Interviewer: The target is maize chloroplastic riboflavin biosynthesis protein PYRD: PRLAAGALSGRCQAQAAGDLDDAHYMRRCVELARKAAGHTSPNPMVGCVIVRDGRVVGEGFHPKAGQPHAEVFALRDAGNLAENATAYVSLEPCNHYGRTPPCTEALINAKVKEVVVGMTDPNPIVASKGIEKLQGAGISVRVGVEEALCRKLNEAYIHRMLTGKAFATLRATLSMNGIITNQIGKGADQSGGYYSQLMKEYDGVIISSDLAKMSALPLSREAGTNQPLCIIIAQGESSRLHIPSLSQEHASRAIVLADSPVTVEPAGVEVAVFRQIDLESILQLLAQRGLCSVLVDFREAGESFASLLNDFQEDKLVQKVVVEVLPFWLASDGLSNLAFGGSQSFPLKNLELRDVNGSVLLEGYV

The starting nanobody, numbered sequentially, is: EVQLVESGGGLVQPGRSLTLSCAASGFTFSEYSMGWYRQAPGKQRELVAAINKGSTFYADSVKGRFTISRDNAKNSIYLQMNSLRPEDTALYYCAIRGYELDSTQKYKVLDYWGQGTQVTVSS

The two are predicted to dock like this:
């Protein structure tokens, strides 16, 4: 056991110089793609870098749904220099016509020498079609450079494509002694804070009706952000729900999912009524509306809201957890320990942590 | 209609210099990549130098000897060729290649070439 721990410290020491160049350019593709975070859904985030004679001659990313793909912008940027260049792209180029010609044809017409792909398209209907088209035109294709990073970039897109449900992350705040709290960390909801960044990155946020009545609706304070759709869960609610922070002008920012008819103020907020609200149905509905990712923001949650999360691991309803641990030790009169129903304990995978303004932010996969 | 007209070619001795010019007409091209290509007898056409939004690129075989420049007021690019070698003998072309997007976000292939100007470097 002691010898195994020592071996892990050296895992990244030896790589060939050419491999480092490929990884460098693919990581740049991922950086470029992230510029469109919150803007591309239901399309994936994609970046492209054109390299000629060891120099970047063109860059591009897919800025939002309905606009050209990353490869077209990179080829436009490169101009004459795309010929005999290597194109790095984080996701397999598309090979079918939509509103624009396929990216495979743009790459072929530019006479690129080689295409390096981070990951194949996760959609089984079209997987490998782009690669095959390029190879058929005499272009060298390599696949799998920084594949794990490219898959993480689009984990929500991949999940929705494979399951038909939105990718869900559970966010909660704990005291140091493990008591769930309604507070978020100091500065977390300001520009640059982790909560503000989450609101930029997720297509929707699921909150309790109590939070909606008591606080401003979640939003990102990052510049240029499309705000997430606020999905408000109203279970056992009276016939009226007032959302004081929402103006009628912005009523489309929210939808209320209720278990009985409810009149919502302001007017114009969509209300959907269900016999029984469950998380699986919510995730399917949101995916059908084009959302790839949703955050379940566990604040001001009563038993009804908490019950949405019963068996979330066993039923594969939540893929990721984000927990902020506040630097407080709370007395026993805080929120009771919340038992999410279920038959098993399970370890979280790929746990990461970081310090966020005096709190600890933990992230792991279910 | 876009037209590209090259000039300045000729016969020169090794070690000497030439300046090639390419005049573009049809509208202002300050927003497009422009480049010089050459094709020696029996060889494939190759990119020699390019200029894109003020950034320049040179093939390794000419780096340090050739300089590309652009005069947007005259819609022209130039190739200053110093320390010429017999291997530089070729037909030199000016070209605009790439893509543009229209207002409907469709892309169009740009593939405009001049007629070429001959550069011969011999003793």
């Amino acid at each position: 056991p002691r010898l195994a721990a020592g071996a892990l410290s050296g895992r990244c020491q030896a790589q060939a110089a050419g491999d480092l160049d490929d990884a460098h350019y693919m990581r740049r593709c991922v950086e470029l793609a992230r510029k469109a975070a919150g803007h591309t859904s239901p399309n994936p985030m994609v970046g492209c870098v054109i390299v000629r004679d060891g120099r970047v001659v063109g860059e591009g990313f897919h800025p939002k749904a309905g606009q050209p793909h990353a490869e077209v912008f990179a080829l436009r940027d490169a101009g004459n220099l795309a010929e005999n260049a290597t194109a790095y792209v984080s996701l397999e180029p598309c090979n079918h016509y939509g509103r624009t010609p396929p990216c495979t044809e743009a790459l072929i017409n530019a006479k690129v020498k080689e295409v390096v792909v981070g990951m194949t398209d996760p959609n089984p209907i079209v997987a490998s079609k782009g690669i095959e088209k390029l190879q058929g035109a005499g272009i060298s294709v390599r696949v799998g450079v920084e594949e794990a990073l490219c898959r993480k970039l689009n984990e929500a897109y991949i999940h929705r494509m494979l399951t038909g449900k939105a990718f869900a992350t559970l966010r909660a705040t704990l005291s140091m002694n493990g008591i769930i709290t309604n507070q978020i960390g100091k500065g977390a909801d300001q520009s640059g804070g982790y909560y503000s960044q989450l609101m930029k990155e997720y297509d929707g946020v699921i909150i309790s009706s109590d939070l909606a009545k008591m606080s401003a609706l979640p939003l990102s304070r990052e510049a240029g952000t499309n705000q997430p759709l606020c999905i408000i869960i109203a279970q056992g609610e009276s016939s009226r729900l007032h959302i004081p922070s929402l103006s009628q002008e912005h009523a489309s920012r929210a939808i209320v999912l209720a278990d009985s008819p409810v009149t919502v103020e302001p007017a114009g907020v969509e209300v959907a009524v269900f016999r029984q609200i469950d998380l699986e149905s919510i995730l399917q509905l949101l995916a059908q509306r084009g959302l790839c990712s949703v955050l379940v923001d566990f604040r001001e949650a009563g038993e009804s809201f908490a019950s949405l999360l019963n068996d979330f691991q066993e039923d594969k309803l939540v893929q990721k957890v984000v927990v902020e641990v506040l630097p407080f030790w709370l007395a026993s009169d805080g929120l009771s320990n919340l038992a999410f129903g279920g038959s098993q304990s399970f370890p979280l995978k790929n746990l990461e942590l970081r310090d966020v303004n005096g709190s600890v932010l933990l992230e792991g996969y279910v | 209609e876009v037209q590209l007209v090259e000039s300045g070619g000729g016969l020169v001795q090794p070690g000497r210099s030439l300046t090639l010019s390419c005049a573009a007409s049809g509208f202002t091209f300050s927003e497009y990549s422009m480049g010089w290509y050459r094709q020696a007898p029996g060889k494939q056409r190759e990119l020699v130098a390019a200029i894109n939004k003020g950034s320049t690129f040179y093939a390794d075989s000419v780096k340090g000897r050739f300089t590309i420049s652009r005069d947007n007021a005259k819609n022209s690019i130039y190739l200053q060729m110093n320390s010429l070698r017999p291997e530089d003998t070729a037909l030199y072309y000016c070209a605009i290649r790439g893509y543009e997007l229209d207002s409907t976000q469709k892309y169009k292939v740009l593939d405009y070439w001049g007629q070429g100007t001959q550069v011969t470097v011999s003793s």

Designer: All structures and binding outcomes here are computed rather than measured.

Interviewer: The first step is p.Phe57Met, in the binder's CDR2, where phenylalanine rests against target Arg52 and Leu81. Is predicted binding stronger or weaker?

Designer: Weaker, so the starting design remains the parent. The variant has no reliable placement; perhaps a flexible, unbranched chain fits this patch poorly.

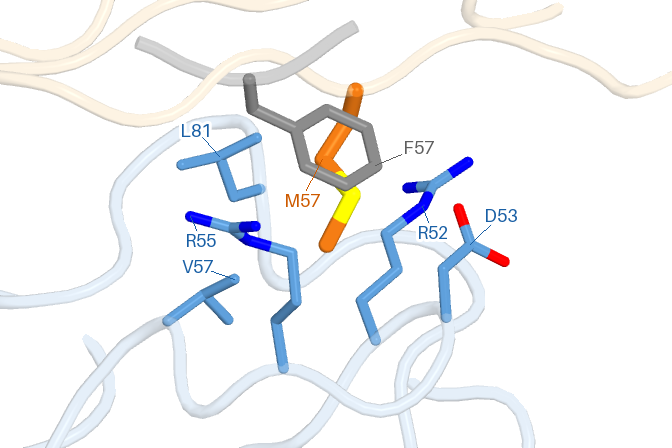
The p.Phe57Met site, with the old side chain gray, the new one orange, and target residues including Arg52 and Leu81 blue. Throughout, dashed lines are the polar contacts of just the one model drawn; only those that persist from model to model count as bonds in the text.

Interviewer: In CDR3, Tyr107 touches target Val72, Pro101 and Ala106. Does p.Tyr107Ile enhance predicted affinity?

Designer: No, it diminishes it, and the parent stays. The binding position becomes uncertain, possibly because isoleucine cannot cover this nonpolar surface as a ring does.

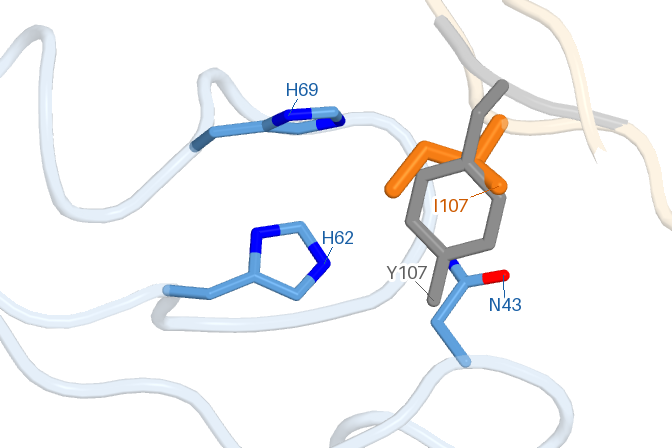
The p.Tyr107Ile change near target Asn43, His62 and His69, with the parent overlaid on the new pose.

Interviewer: Back to binder Phe57, against target Arg52 and Leu81. True or false: p.Phe57Leu changes binding very little.

Designer: False; predicted binding improves, making this the parent. Leucine keeps both partners, while binder Ser33 and Met34 gain contacts with target Asn80, and binder Asn52 hydrogen-bonds to the backbone of target Val57. A compact, branched side chain may let neighbouring residues settle closer.

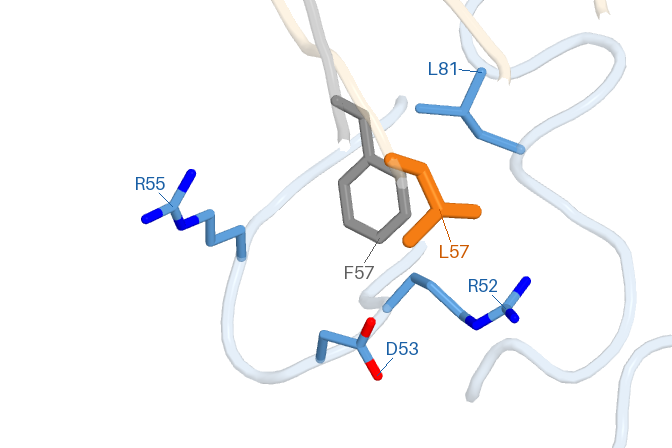
The p.Phe57Leu change beside target Arg52 and Leu81.

Interviewer: CDR3's Arg97 hydrogen-bonds through its backbone to target Asn80, forms a salt bridge with target Glu83 and lies near target Lys111. Would p.Arg97Asp help or hurt?

Designer: It is predicted to hurt badly, and is dropped. No dependable complex emerges; Glu83 plausibly repels the new negative charge.

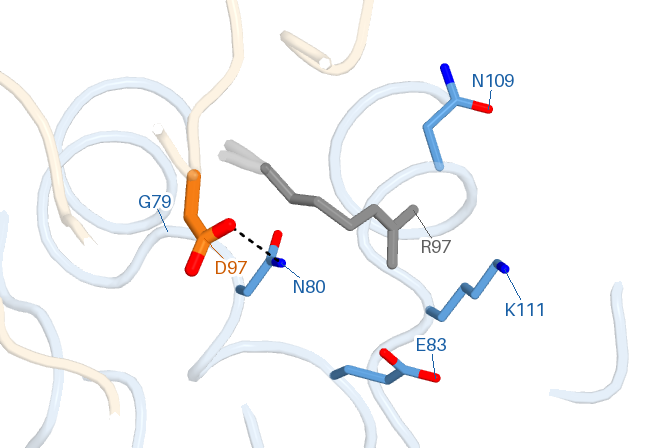
The p.Arg97Asp change with target Asn80, Glu83 and Lys111.

Interviewer: Suppose p.Arg97Lys replaces that same arginine. Would the binder be poorer?

Designer: No, it is predicted to be better, and becomes the parent. Lysine retains the Asn80 contacts and stays near Lys111, although this model lacks the Glu83 salt bridge. The contacts do not explain the gain.

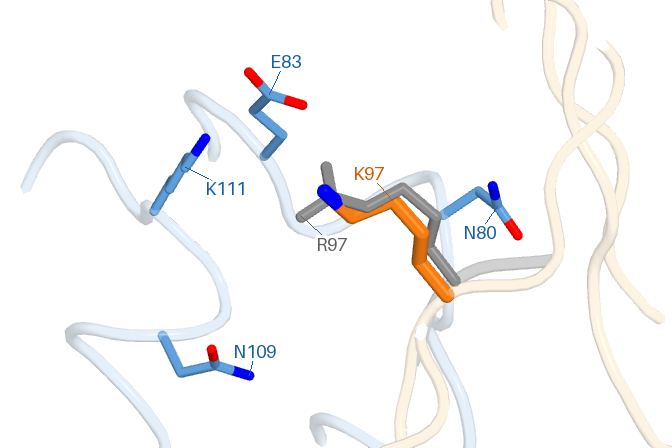
The p.Arg97Lys change with target Asn80, Glu83 and Lys111.

Interviewer: CDR1's Gly35 just grazes target Asn80. Is p.Gly35Met likely to hurt?

Designer: Yes, severely in the prediction, so glycine stays. The binder finds no convincing position, suggesting that a long side chain crowds the space around Asn80.

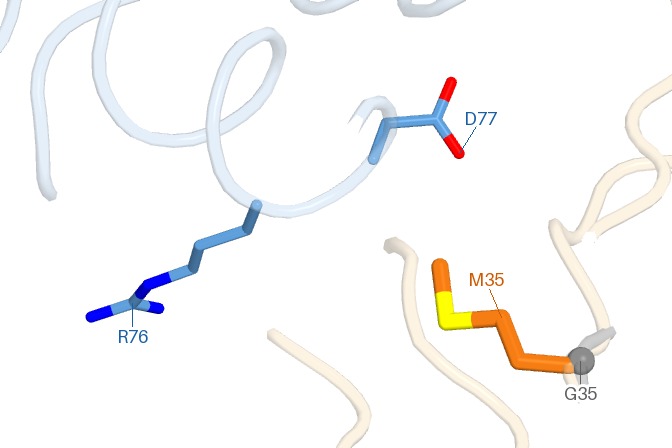
The p.Gly35Met change near target Arg76 and Asp77, with the parent overlaid on the new pose.

Interviewer: Binder Lys97 holds target Asn80 through backbone hydrogen bonds. With p.Lys97Pro, is binding stronger or weaker?

Designer: Far weaker, as modelled, and lysine remains. The arrangement is uncertain, but proline lacks a backbone amide hydrogen and restricts the chain's shape, either of which could disrupt those bonds.

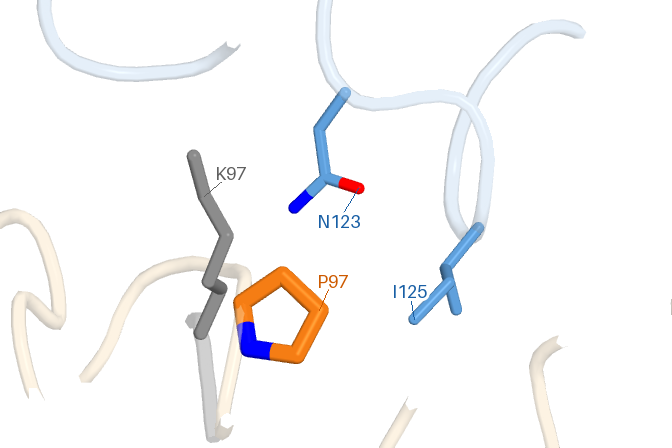
The p.Lys97Pro change near target Asn123 and Ile125, with the parent overlaid on the new pose.

Interviewer: CDR2's Ala50 sits against target Leu81. Does p.Ala50Asp enhance affinity?

Designer: No, predicted affinity falls sharply, so alanine stays. There is no trustworthy pose; burying a charge against leucine is probably costly.

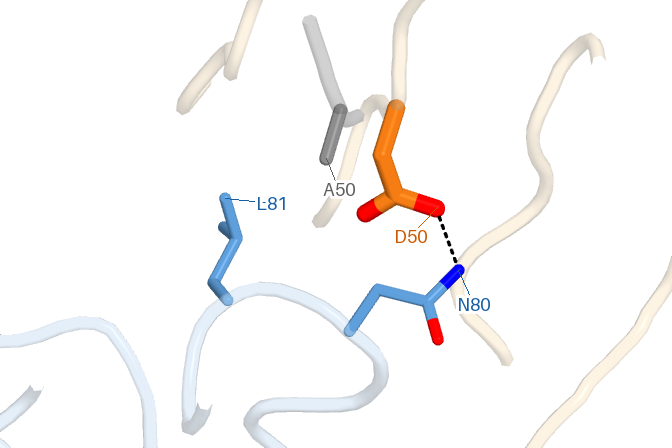
The p.Ala50Asp change beside target Asn80 and Leu81.

Interviewer: In CDR3, Glu100 brushes target Arg76, and Gln105 now only skims target Gln67 and Pro68. True or false: p.Glu100Asp + p.Gln105Ala changes binding very little.

Designer: True, by prediction, and the parent stands. Binder Asp100 has no consistent partner, and binder Ala105 makes only glancing contacts. Nearby contacts shift, but neither original side chain seems essential.

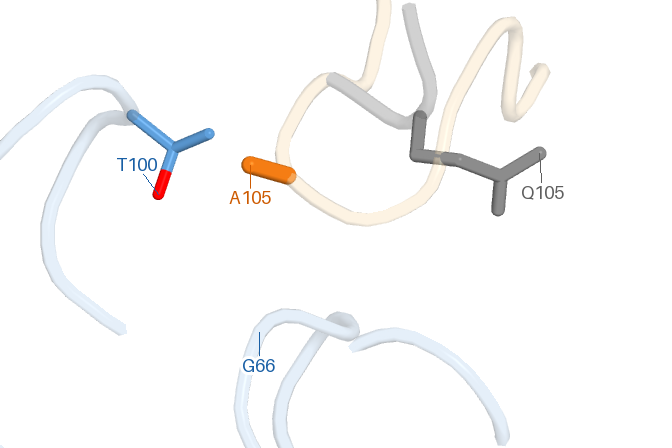
The p.Gln105Ala change near target Gly66 and Thr100, with the parent overlaid on the new pose.

Interviewer: Binder Gln105 skims that same loop, and binder Val109 lightly touches target Asn109. Would p.Gln105Gly + p.Val109Trp help or hurt?

Designer: The pair is predicted to help, and both enter the parent. Glycine makes little contact, while tryptophan lies against target Asn109 and Ala110. Binder Tyr99, Leu101 and Tyr107 gain contacts with target Val72, Arg76 and Pro68, respectively. The larger ring may cover more helix, or glycine may relax the loop; this step cannot separate them.

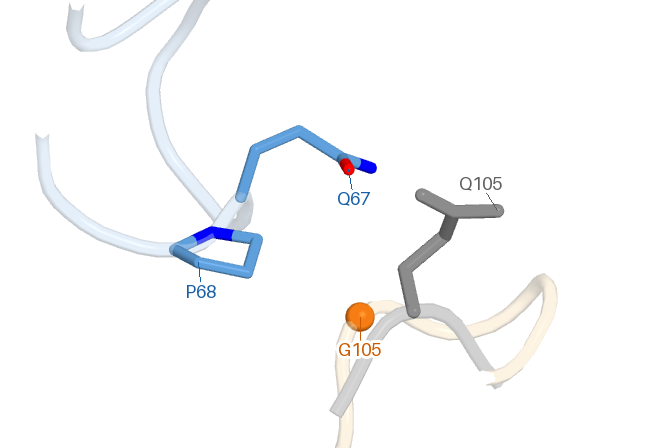
The p.Gln105Gly change beside target Gln67 and Pro68.

Interviewer: Binder Ile96 scarcely reaches target Asn80, while binder Trp109 covers target Asn109 and Ala110. Would p.Ile96Tyr + p.Trp109Val make a poorer binder?

Designer: Yes, a far poorer one in the prediction, so neither is kept. Its placement is unresolved. Crowding near Asn80, loss of the tryptophan's contacts, or both could be responsible.

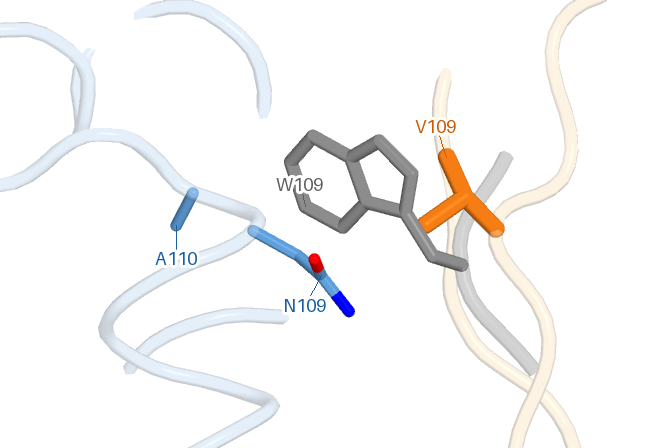
The p.Trp109Val change beside target Asn109 and Ala110.

Interviewer: CDR3's Tyr99 nestles among target Val72, Leu75, Arg76 and Ala106, hydrogen-bonding to that alanine's backbone. Is p.Tyr99His likely to hurt?

Designer: Yes, the predicted loss is large, and tyrosine stays. Histidine keeps only Leu75 and Ala106, without the hydrogen bond. Despite new contacts elsewhere, binder Met34, Asn52 and Thr56 lose hydrogen bonds to target Asn80, Asp77 and Arg55, respectively. The smaller, more polar ring probably bridges the helices poorly.

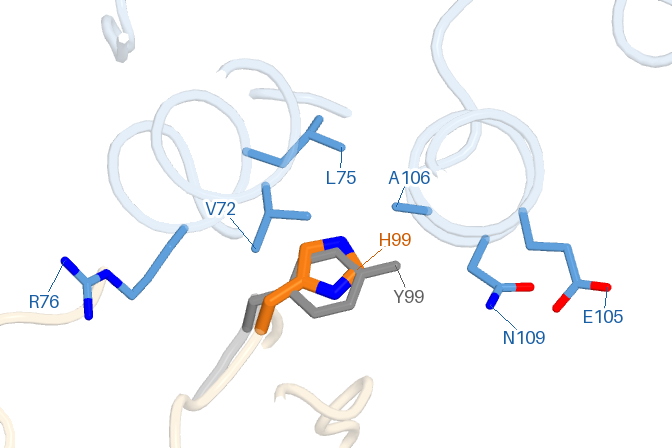
The p.Tyr99His change among target Val72, Leu75, Arg76 and Ala106.

Interviewer: CDR3's Leu101 contacts target Pro68, Phe73 and Arg76. Is binding stronger or weaker with p.Leu101Tyr?

Designer: Neither; it is predicted to be about equal, leaving the parent unchanged. Tyrosine meets the same partners. Polar contacts come and go elsewhere, including a new salt bridge from binder Glu31 to target Arg76, and may cancel out.

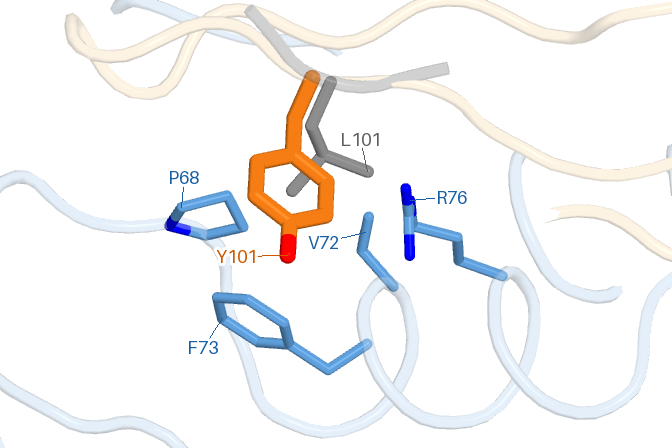
The p.Leu101Tyr change with target Pro68, Val72, Phe73 and Arg76.

Interviewer: Does p.Leu101Phe, replacing the same leucine on that patch, enhance affinity?

Designer: No, computed affinity is comparable, and the parent stays. Phenylalanine also reaches target Val72, but the patch seems to tolerate a ring without rewarding it.

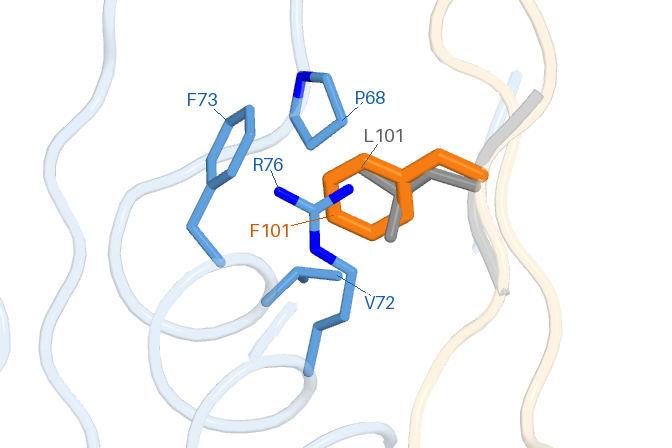
The p.Leu101Phe change with target Pro68, Val72, Phe73 and Arg76.

Interviewer: CDR2's Asn52 touches target Leu81 and hydrogen-bonds to the target backbone at Val57, Asp77 and Ala78. True or false: p.Asn52Tyr changes binding very little.

Designer: False; predicted binding deteriorates greatly, so asparagine remains. No reliable docking appears. Tyrosine is probably too bulky to reproduce those close hydrogen bonds.

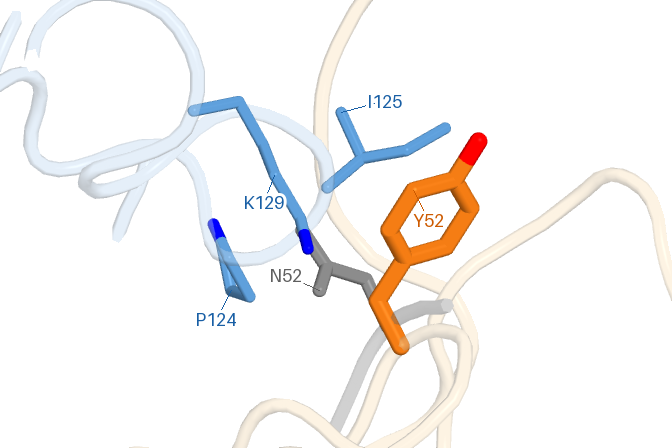
The p.Asn52Tyr change near target Pro124, Ile125 and Lys129, with the parent overlaid on the new pose.

Interviewer: Binder Leu101 still meets target Pro68, Phe73 and Arg76. Would p.Leu101Ile help or hurt?

Designer: It is predicted to help slightly, and is carried forward. Isoleucine keeps those partners and adds target Val72. Phenylalanine does too, so the small advantage may come from shape. A salt bridge from binder Lys97 to target Glu83, present only in some models, drops out.

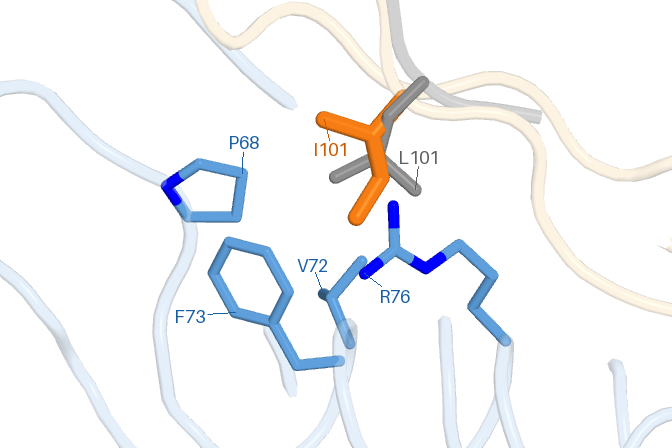
The p.Leu101Ile change with target Pro68, Val72, Phe73 and Arg76.

Interviewer: Which design ranks best overall?

Designer: The one carrying p.Phe57Leu + p.Arg97Lys + p.Leu101Ile + p.Gln105Gly + p.Val109Trp, which has a confidently modelled interface and far better predicted binding than the start: EVQLVESGGGLVQPGRSLTLSCAASGFTFSEYSMGWYRQAPGKQRELVAAINKGSTLYADSVKGRFTISRDNAKNSIYLQMNSLRPEDTALYYCAIKGYEIDSTGKYKWLDYWGQGTQVTVSS

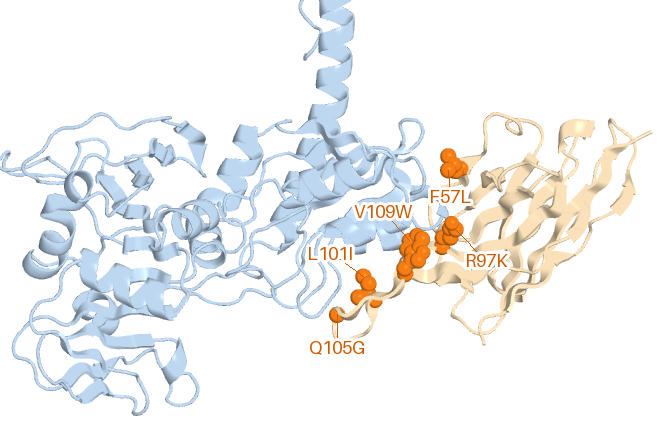
The final complex, with the target pale blue, the binder pale orange and side chains differing from the start as orange spheres.

Interviewer: What does this target want from a binder?

Designer: The predictions favor a close fit around target Asn80, which hydrogen-bonds with binder Ser33, Met34, Tyr37, Ala95 and Lys97, often through their backbones. Nearby, they favor tiny Gly35, small nonpolar Ala50, compact polar Asn52 and branched Leu57 on the binder, the last three meeting target Leu81.

Along the target's helices and adjoining loops, they favor the aromatic rings and hydrogen bonding of binder Tyr99 and Tyr107. Binder position 101 accepts several largely hydrophobic side chains, with isoleucine slightly ahead. Binder Gly105 and Trp109 are favored as a pair.

On the binder, the predictions argue against bulk at 35 or 52, negative charge at 50 or 97, proline at 97, methionine at 57, and smaller replacements for the tyrosines at 99 and 107.